Antibody variants against a Chloroflexota acylphosphatase

Our target is an acylphosphatase from Chloroflexota. The site is a patch of loops bordered by a helix and several strands.

Here is the target: MSLSDIVRMEATVMGMVQGVYFRQYTLQEARRLNLVGWVANQPDGAVRVVAEGNIEALNQFLEYLHKGSPASHVRDVAVNWTAAGDEFTDFRVRYL

And here is our starting antibody Fv: VH: QVQLQESGPGLVKPSQTLSLTCSFSGFSLSTDGLAVGWIRQPSGKGLEWLAYIFSSGLIVYNPSLKSRLTISKDTSKNQVSLKITSVTAADTAVYFCARRDEFAASYWGQGTLVTVSS VL: DIQMTQSTSSLSASVGDRVTITCRASQRIGNLVAWYQQKPGKAVKLLIYYANTLQSGVPSRFSGSGSGTDYTLTISSLQQEDFATYFCQQDYDDTPTFGQGTKLEIK

Predicted complex (target, then binder):
Amino acid sequence: MSLSDIVRMEATVMGMVQGVYFRQYTLQEARRLNLVGWVANQPDGAVRVVAEGNIEALNQFLEYLHKGSPASHVRDVAVNWTAAGDEFTDFRVRYL
Amino acid sequence: QVQLQESGPGLVKPSQTLSLTCSFSGFSLSTDGLAVGWIRQPSGKGLEWLAYIFSSGLIVYNPSLKSRLTISKDTSKNQVSLKITSVTAADTAVYFCARRDEFAASYWGQGTLVTVSS
Amino acid sequence: DIQMTQSTSSLSASVGDRVTITCRASQRIGNLVAWYQQKPGKAVKLLIYYANTLQSGVPSRFSGSGSGTDYTLTISSLQQEDFATYFCQQDYDDTPTFGQGTKLEIK
Repeated sequence: MSLSDIVRMEATVMGMVQGVYFRQYTLQEARRLNLVGWVANQPDGAVRVVAEGNIEALNQFLEYLHKGSPASHVRDVAVNWTAAGDEFTDFRVRYL
Repeated sequence: QVQLQESGPGLVKPSQTLSLTCSFSGFSLSTDGLAVGWIRQPSGKGLEWLAYIFSSGLIVYNPSLKSRLTISKDTSKNQVSLKITSVTAADTAVYFCARRDEFAASYWGQGTLVTVSS
Repeated sequence: DIQMTQSTSSLSASVGDRVTITCRASQRIGNLVAWYQQKPGKAVKLLIYYANTLQSGVPSRFSGSGSGTDYTLTISSLQQEDFATYFCQQDYDDTPTFGQGTKLEIK
């Protein structure tokens, strides 16, 4: 897999998204889509996501982020697309 | 009326596998966002969460124990099972099953004592 | 692991008293705190979730408060049936942890 095949998405998910297992469902979806990166709670109540992988997989992942976990209420997803750093080997829950 | 009831072996020998079953009524583990799981309380100690299994099939384990834990569900029987491998005396506890709603374990069983002794 | 500390292991009070039980988290937990009541031989009962939301069917004399790392359970007018052990629990990091409990003795 070359660096030209990998894109990076950075997202901030806002709404009722903490305490509803959002990060665990996000990890499950990222594994299904073969994405690498991390997800973490932010102190302000939002969830931060960084993911690298195939653009089609990342678009599906973004669709999931707008839906969220069953108990969540996603109000908005702020997205930034950047060049991939190829710095991750797996997808993990991270603590900020 | 939501009810959960634990059943287990009572006594297990060290190094063996402990198997527990939670039978529940008054709900089905098919509603989005619900989970059933296990919490234990060693004698004279506090509560320790072990695992949840969600209606979606998502499984979450206590990270300090996850190599020894397996949780599963049988939706048609309204049952959730837990296995703990390679038990020691430290696994002696009262084991509770509980239903987790959005933010907390809203309904608990009465617990079942499991003693690990040779 | 996020540690939950209940600094008081037991406390005594009389019927009608206002009682507070405290819980401190080892880090900020975004109000993701629940409070439980445990009586010998009975199922554990959820009282409060999300720091200050009363569970359905729980008497209004129970309330929760706090933010950041410091949380309290308050019983505004203690009743005979409130003799029990009370636990706090966090669910911020998807790994629930509990305080060690506070035993409330009625005299």

Every structure and outcome here is computed, and none has been checked by experiment. H: and L: mark the antibody's heavy and light chains, unprefixed residues are the target's, and numbering runs sequentially along each chain. We compare each mutant with the reference, the best design so far.

We begin with H:F54→V in CDR-H2 and L:Y92→S in CDR-L3. Predicted engagement of the target wanes. Both replacements remove an aromatic ring, but neither this mutant nor the start can be placed reliably on the target, so contacts cannot tell us why.

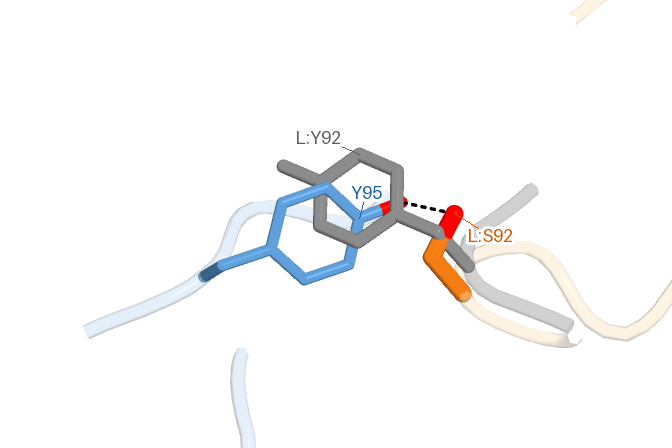
L:Y92→S near Y95, with the old binder laid onto the new pose, the old side chain gray, the new one orange and the target blue. In every panel, a dashed line is a polar contact in that particular model; the text goes by what most predictions agree on, which may be fewer bonds.

Next comes H:E102→R in CDR-H3, and the prediction is strongly favorable. The antibody now takes a well-defined position, with the arginine hydrogen-bonding to the backbone of loop residue A71. Arginine can donate to a backbone carbonyl that glutamate would repel, which may explain the difference. This mutant becomes the reference.

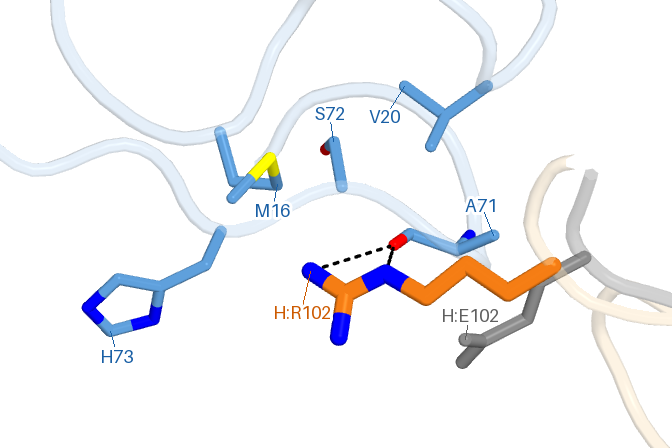
H:E102→R with M16, V20, A71, S72 and H73.

Consider L:L32→F in CDR-L1. Relative to the reference, predicted affinity is sharply lowered. The ring lies against Q18 and G19, as the leucine does, but H:F103 loses its hold on M16, G19 and V20. The extra bulk probably disturbs how both chains share that loop.

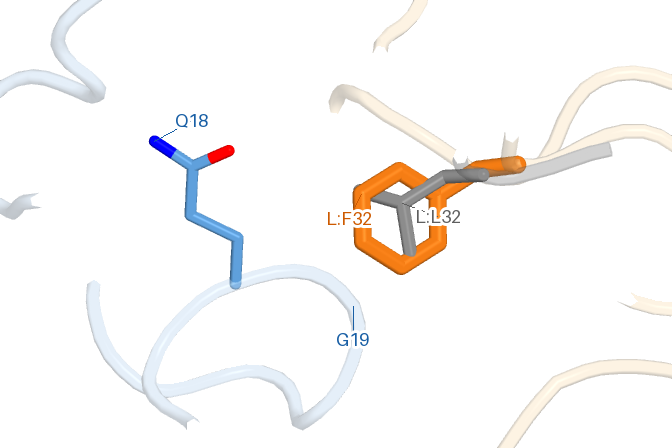
L:L32→F beside Q18 and G19.

The computed binding call for L:D93→Y in CDR-L3 is a loss. Tyrosine keeps the contact with Y95 and adds a backbone hydrogen bond to it. Elsewhere, the backbone of L:D94 bonds to Y21, and V20 exchanges H:F103 for H:R102. That exchange may be costly, but the contacts give no clear explanation.

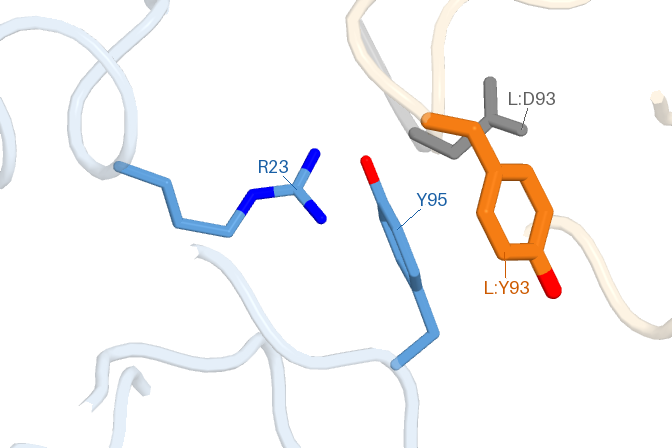
L:D93→Y with R23 and Y95.

Now we pair H:G33→W in CDR-H1 with H:F54→I. Modelled engagement weakens. Tryptophan covers P70 and A71, where glycine only grazes P70, and isoleucine reaches Q24 and Y25 as well as Y21. Although other contacts form too, H:D32 leaves P70, H:V60 leaves Y21, and H:R100 loses its bond to the G19 backbone. We cannot blame either replacement alone.

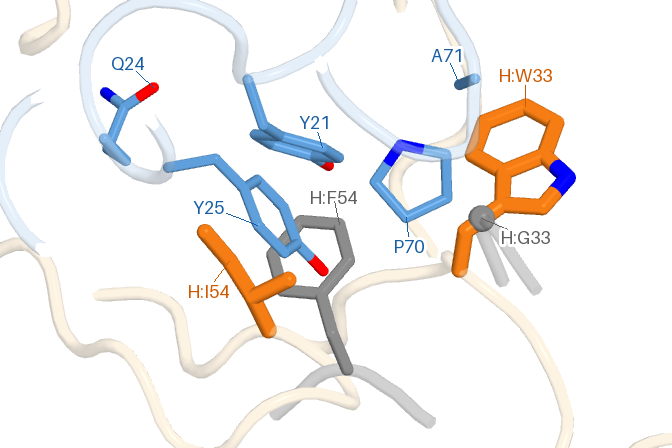
H:G33→W and H:F54→I with Y21, Q24, Y25, P70 and A71.

For H:S56→W in CDR-H2, the prediction is strongly unfavorable. Both residues touch and hydrogen-bond to Y25 on the helix. With tryptophan, H:L58 gains Y21 and H:R102 gains V20, while H:F103 comes away from G19. Accommodating so large a ring may shift the antibody.

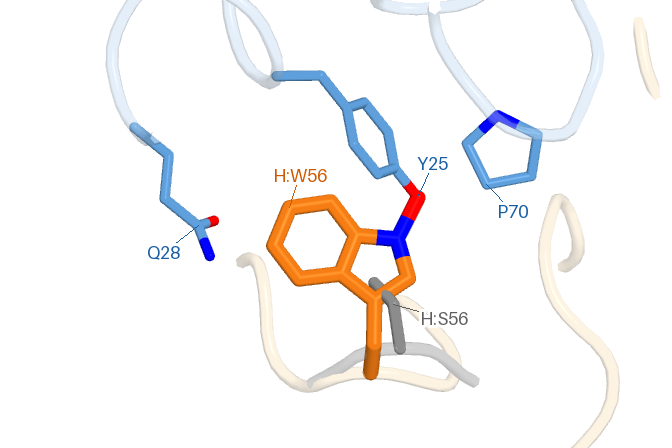
H:S56→W with Y25, Q28 and P70.

Consider L:G30→N in CDR-L1. Expected affinity is raised above that of the reference. Glycine makes no lasting contact, whereas asparagine hydrogen-bonds to Q18. Amides can both donate and accept, so a short one seems a natural partner for this glutamine. We carry the replacement forward.

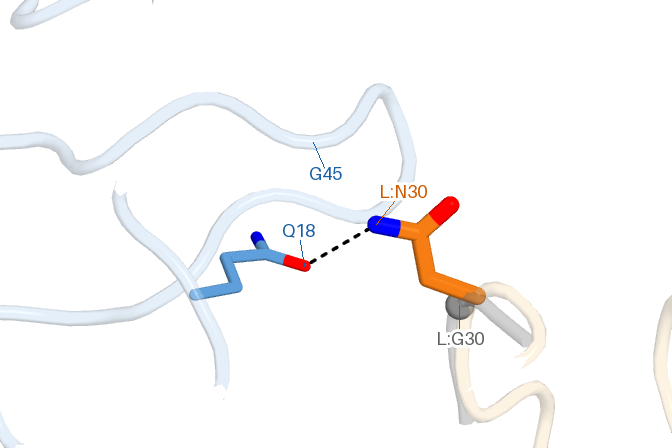
L:G30→N with Q18 and G45.

The predicted binding call for H:D32→S in CDR-H1 is essentially no change. Aspartate rests against P70 and serine hardly reaches it, suggesting that this contact is worth little. The reference keeps its aspartate.

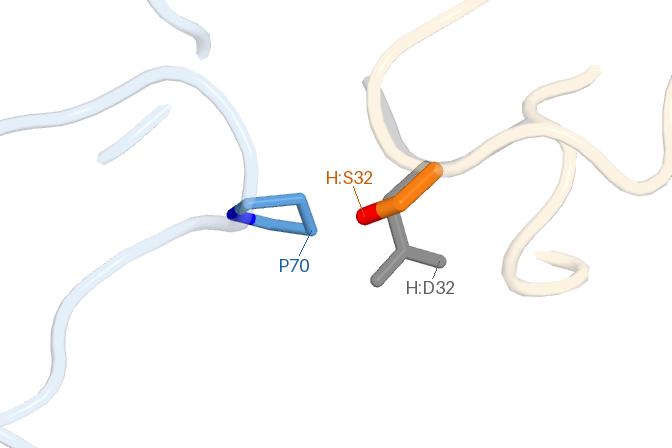
H:D32→S beside P70.

With L:D94→T in CDR-L3, predicted engagement wanes. Aspartate forms a salt bridge with R23 on the helix and touches Q24. Threonine retains Q24 and hydrogen-bonds to Y95, but this apparently does not repay the loss of the charge pair.

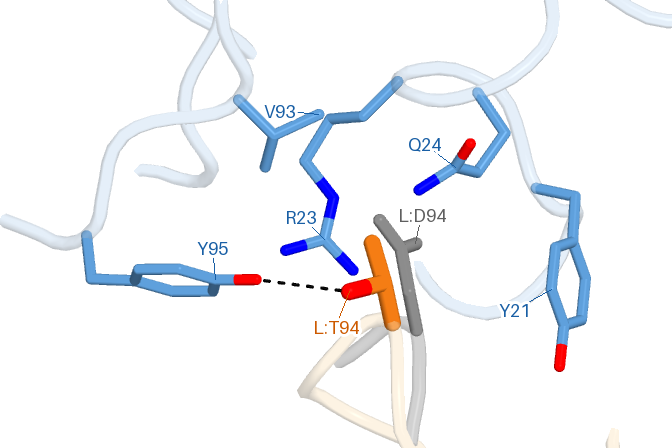
L:D94→T with Y21, R23, Q24, V93 and Y95.

At the same position, L:D94→L is computed to be very unfavorable. Leucine nestles against Y21, R23 and V93, and neighboring L:D93 gains a hydrogen bond to Y95. Again the salt bridge is gone, and a wholly nonpolar side chain is likely a still poorer companion for the charge on R23.

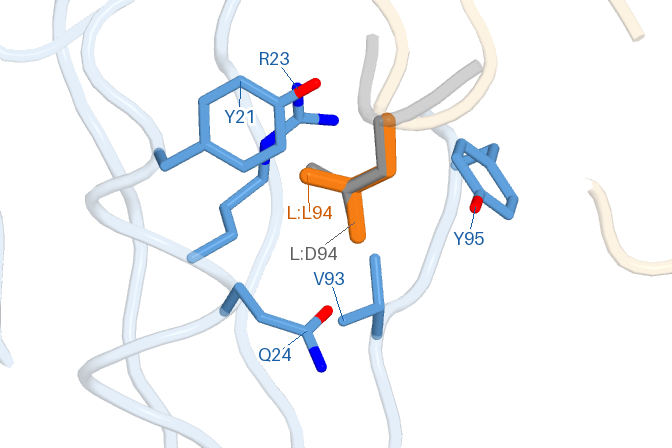
L:D94→L with Y21, R23, Q24, V93 and Y95.

Consider H:V60→K in CDR-H2 together with L:L32→N. Predicted affinity falls far below that of the reference. Valine sits against Y21 and leucine against Q18 and G19, but the mutant has no dependable placement at all. Making two hydrophobic contacts polar is a plausible cause, though we cannot separate their effects.

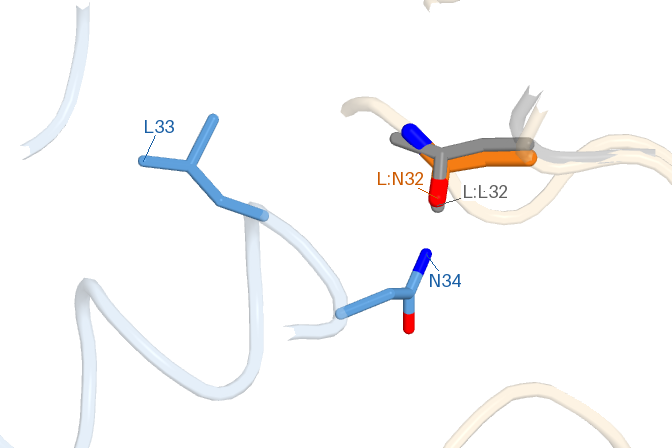
L:L32→N with the target's L33 and N34, the old binder laid onto the new pose.

The computed call for L:Y92→D with L:D93→E is a large loss. Position L:92 keeps its backbone bond to R23 but gives up N41. Glutamate trades the aspartate's contact with Y95 for the G19 to Y21 loop, Q24 and a salt bridge to R23. Meanwhile, L:D94 loses its own bridge, H:R102 loses A71 and L:L32 loses G19. The new contacts seem to displace more valuable ones.

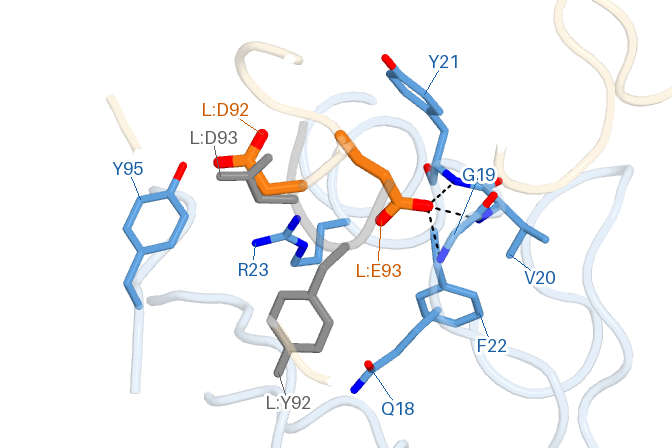
L:Y92→D and L:D93→E with Q18 through R23 and Y95.

Turning to H:R100→S in CDR-H3, modelled engagement declines. Arginine hydrogen-bonds to the G19 backbone and lies against Y21. Serine holds neither, presumably because it is too short to reach.

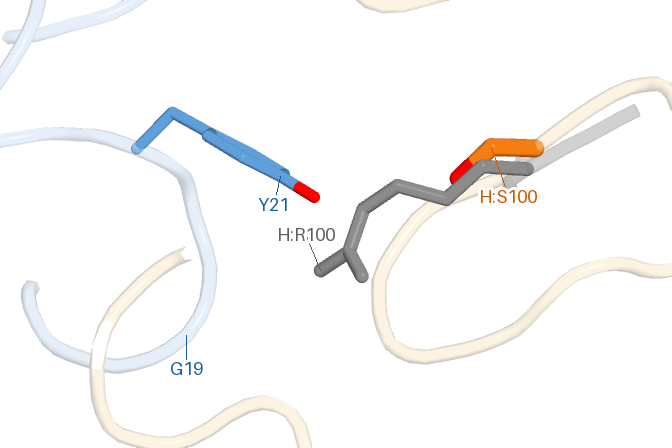
H:R100→S with G19 and Y21.

For L:D94→E, the prediction is no appreciable effect. Glutamate preserves the R23 salt bridge and adds hydrogen bonds along the backbone from F22 to Q24, while L:D91 picks up Y21. Taken with threonine and leucine, this suggests that the charge matters more than the extra contacts. We stay with aspartate.

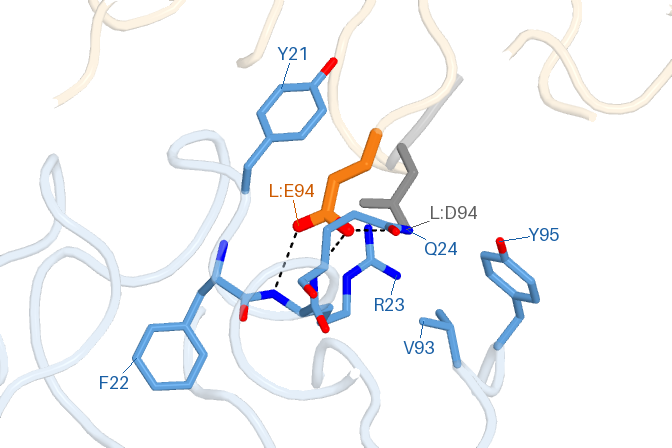
L:D94→E with Y21 through Q24, V93 and Y95.

Consider H:G33→M with L:L32→N. Expected affinity is greatly lowered. Methionine reaches P70 and A71, but asparagine scarcely meets the leucine's partners Q18 and G19, and H:F103 also loses G19. A looser fit on that loop is a likely cause, although neither replacement is tested alone.

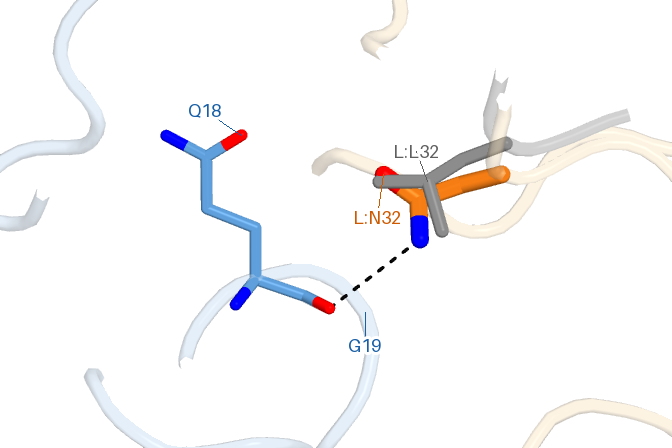
L:L32→N beside Q18 and G19.

The predicted call for H:R100→T with L:Y92→M is a large loss. Threonine gives up the arginine's contacts with G19 and Y21. Methionine keeps the backbone bonds to R23 and N41, but lacks the tyrosine's packing against N41. H:R102 also lets go of A71, so several losses may be adding up.

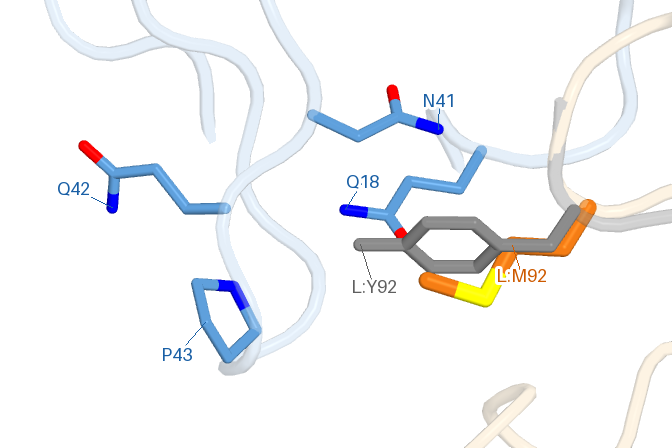
L:Y92→M with Q18, N41, Q42 and P43.

Now we combine H:S56→D with L:D91→N in CDR-L3. Predicted engagement intensifies. Aspartate, compact like serine, keeps the packing and hydrogen bond with Y25. At L:91, where aspartate only brushes G19, asparagine bonds to its backbone, plausibly because the amide supplies a donor. The backbone of L:D94 also bonds to Y21, while H:D32 leaves P70 and H:L58 leaves Q24. We cannot divide the credit, and both replacements enter the reference.

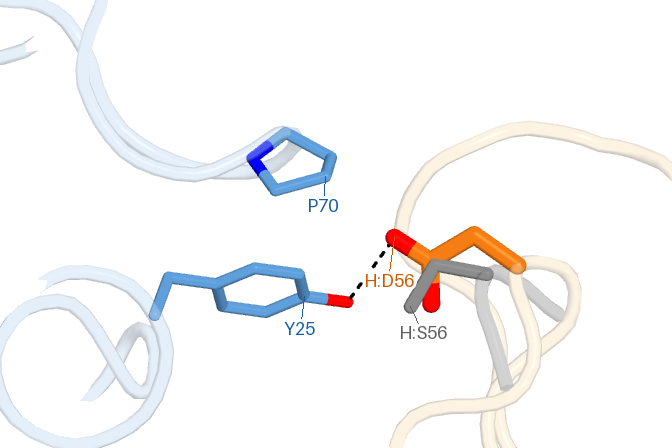
H:S56→D with Y25 and P70.

For H:R100→Q, the computed result is essentially no effect. Glutamine loses the G19 bond and only skims Y21, and the backbone bond from L:D94 to Y21 disappears. The contacts do not explain why this is tolerated when serine is not, though L:N91 now offers G19 another partner. We keep arginine.

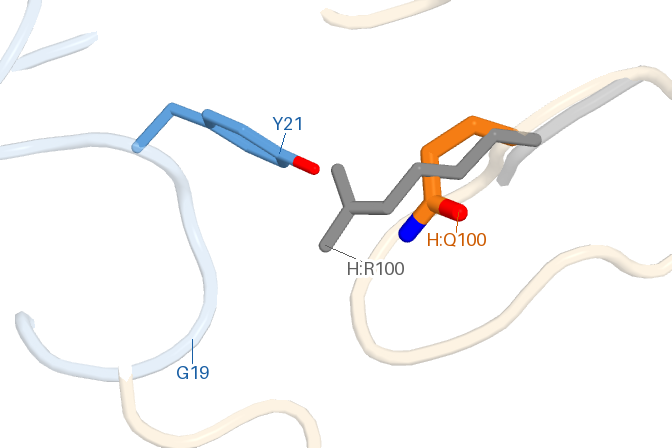
H:R100→Q with G19 and Y21.

The best design overall therefore carries H:E102→R, L:G30→N, H:S56→D and L:D91→N. It has a confidently modelled interface and is predicted to bind far better than the start.

Here is its sequence: VH: QVQLQESGPGLVKPSQTLSLTCSFSGFSLSTDGLAVGWIRQPSGKGLEWLAYIFSDGLIVYNPSLKSRLTISKDTSKNQVSLKITSVTAADTAVYFCARRDRFAASYWGQGTLVTVSS VL: DIQMTQSTSSLSASVGDRVTITCRASQRINNLVAWYQQKPGKAVKLLIYYANTLQSGVPSRFSGSGSGTDYTLTISSLQQEDFATYFCQQNYDDTPTFGQGTKLEIK

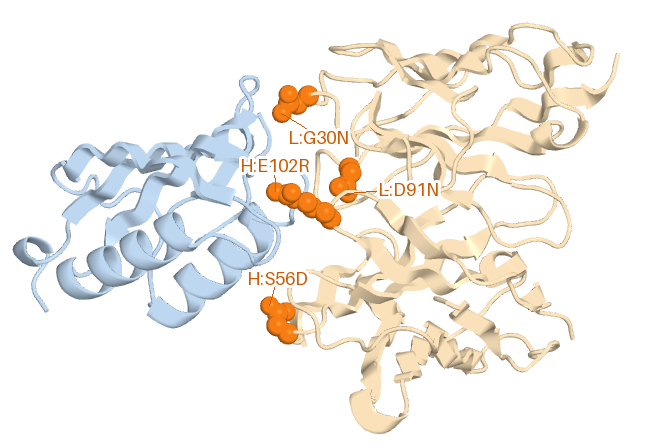
The whole final complex, with the target pale blue, the binder pale orange and the side chains that differ from the start as orange spheres.

So what does this target want? The predictions favor hydrogen-bond donors facing its loops: above all arginine at H:102 for the A71 backbone, then asparagine at L:30 for Q18. They also favor, as a pair, asparagine at L:91 for G19 and aspartate at H:56 for Y25. At H:100, arginine reaches G19 and Y21, though glutamine serves about as well in the final design. At L:94, either acidic side chain suits R23.

Around these sits the packing of the best model: H:F103 on M16, G19 and V20, leucine at L:32 on Q18 and G19, H:F54 and H:V60 on Y21, and L:Y92 on N41. The predictions argue against large rings at L:32 or H:56, tyrosine at L:93, a short side chain at H:100 and an uncharged one at L:94. They favor additions that leave the hold on the Q18 to Y21 loop, A71 and R23 intact.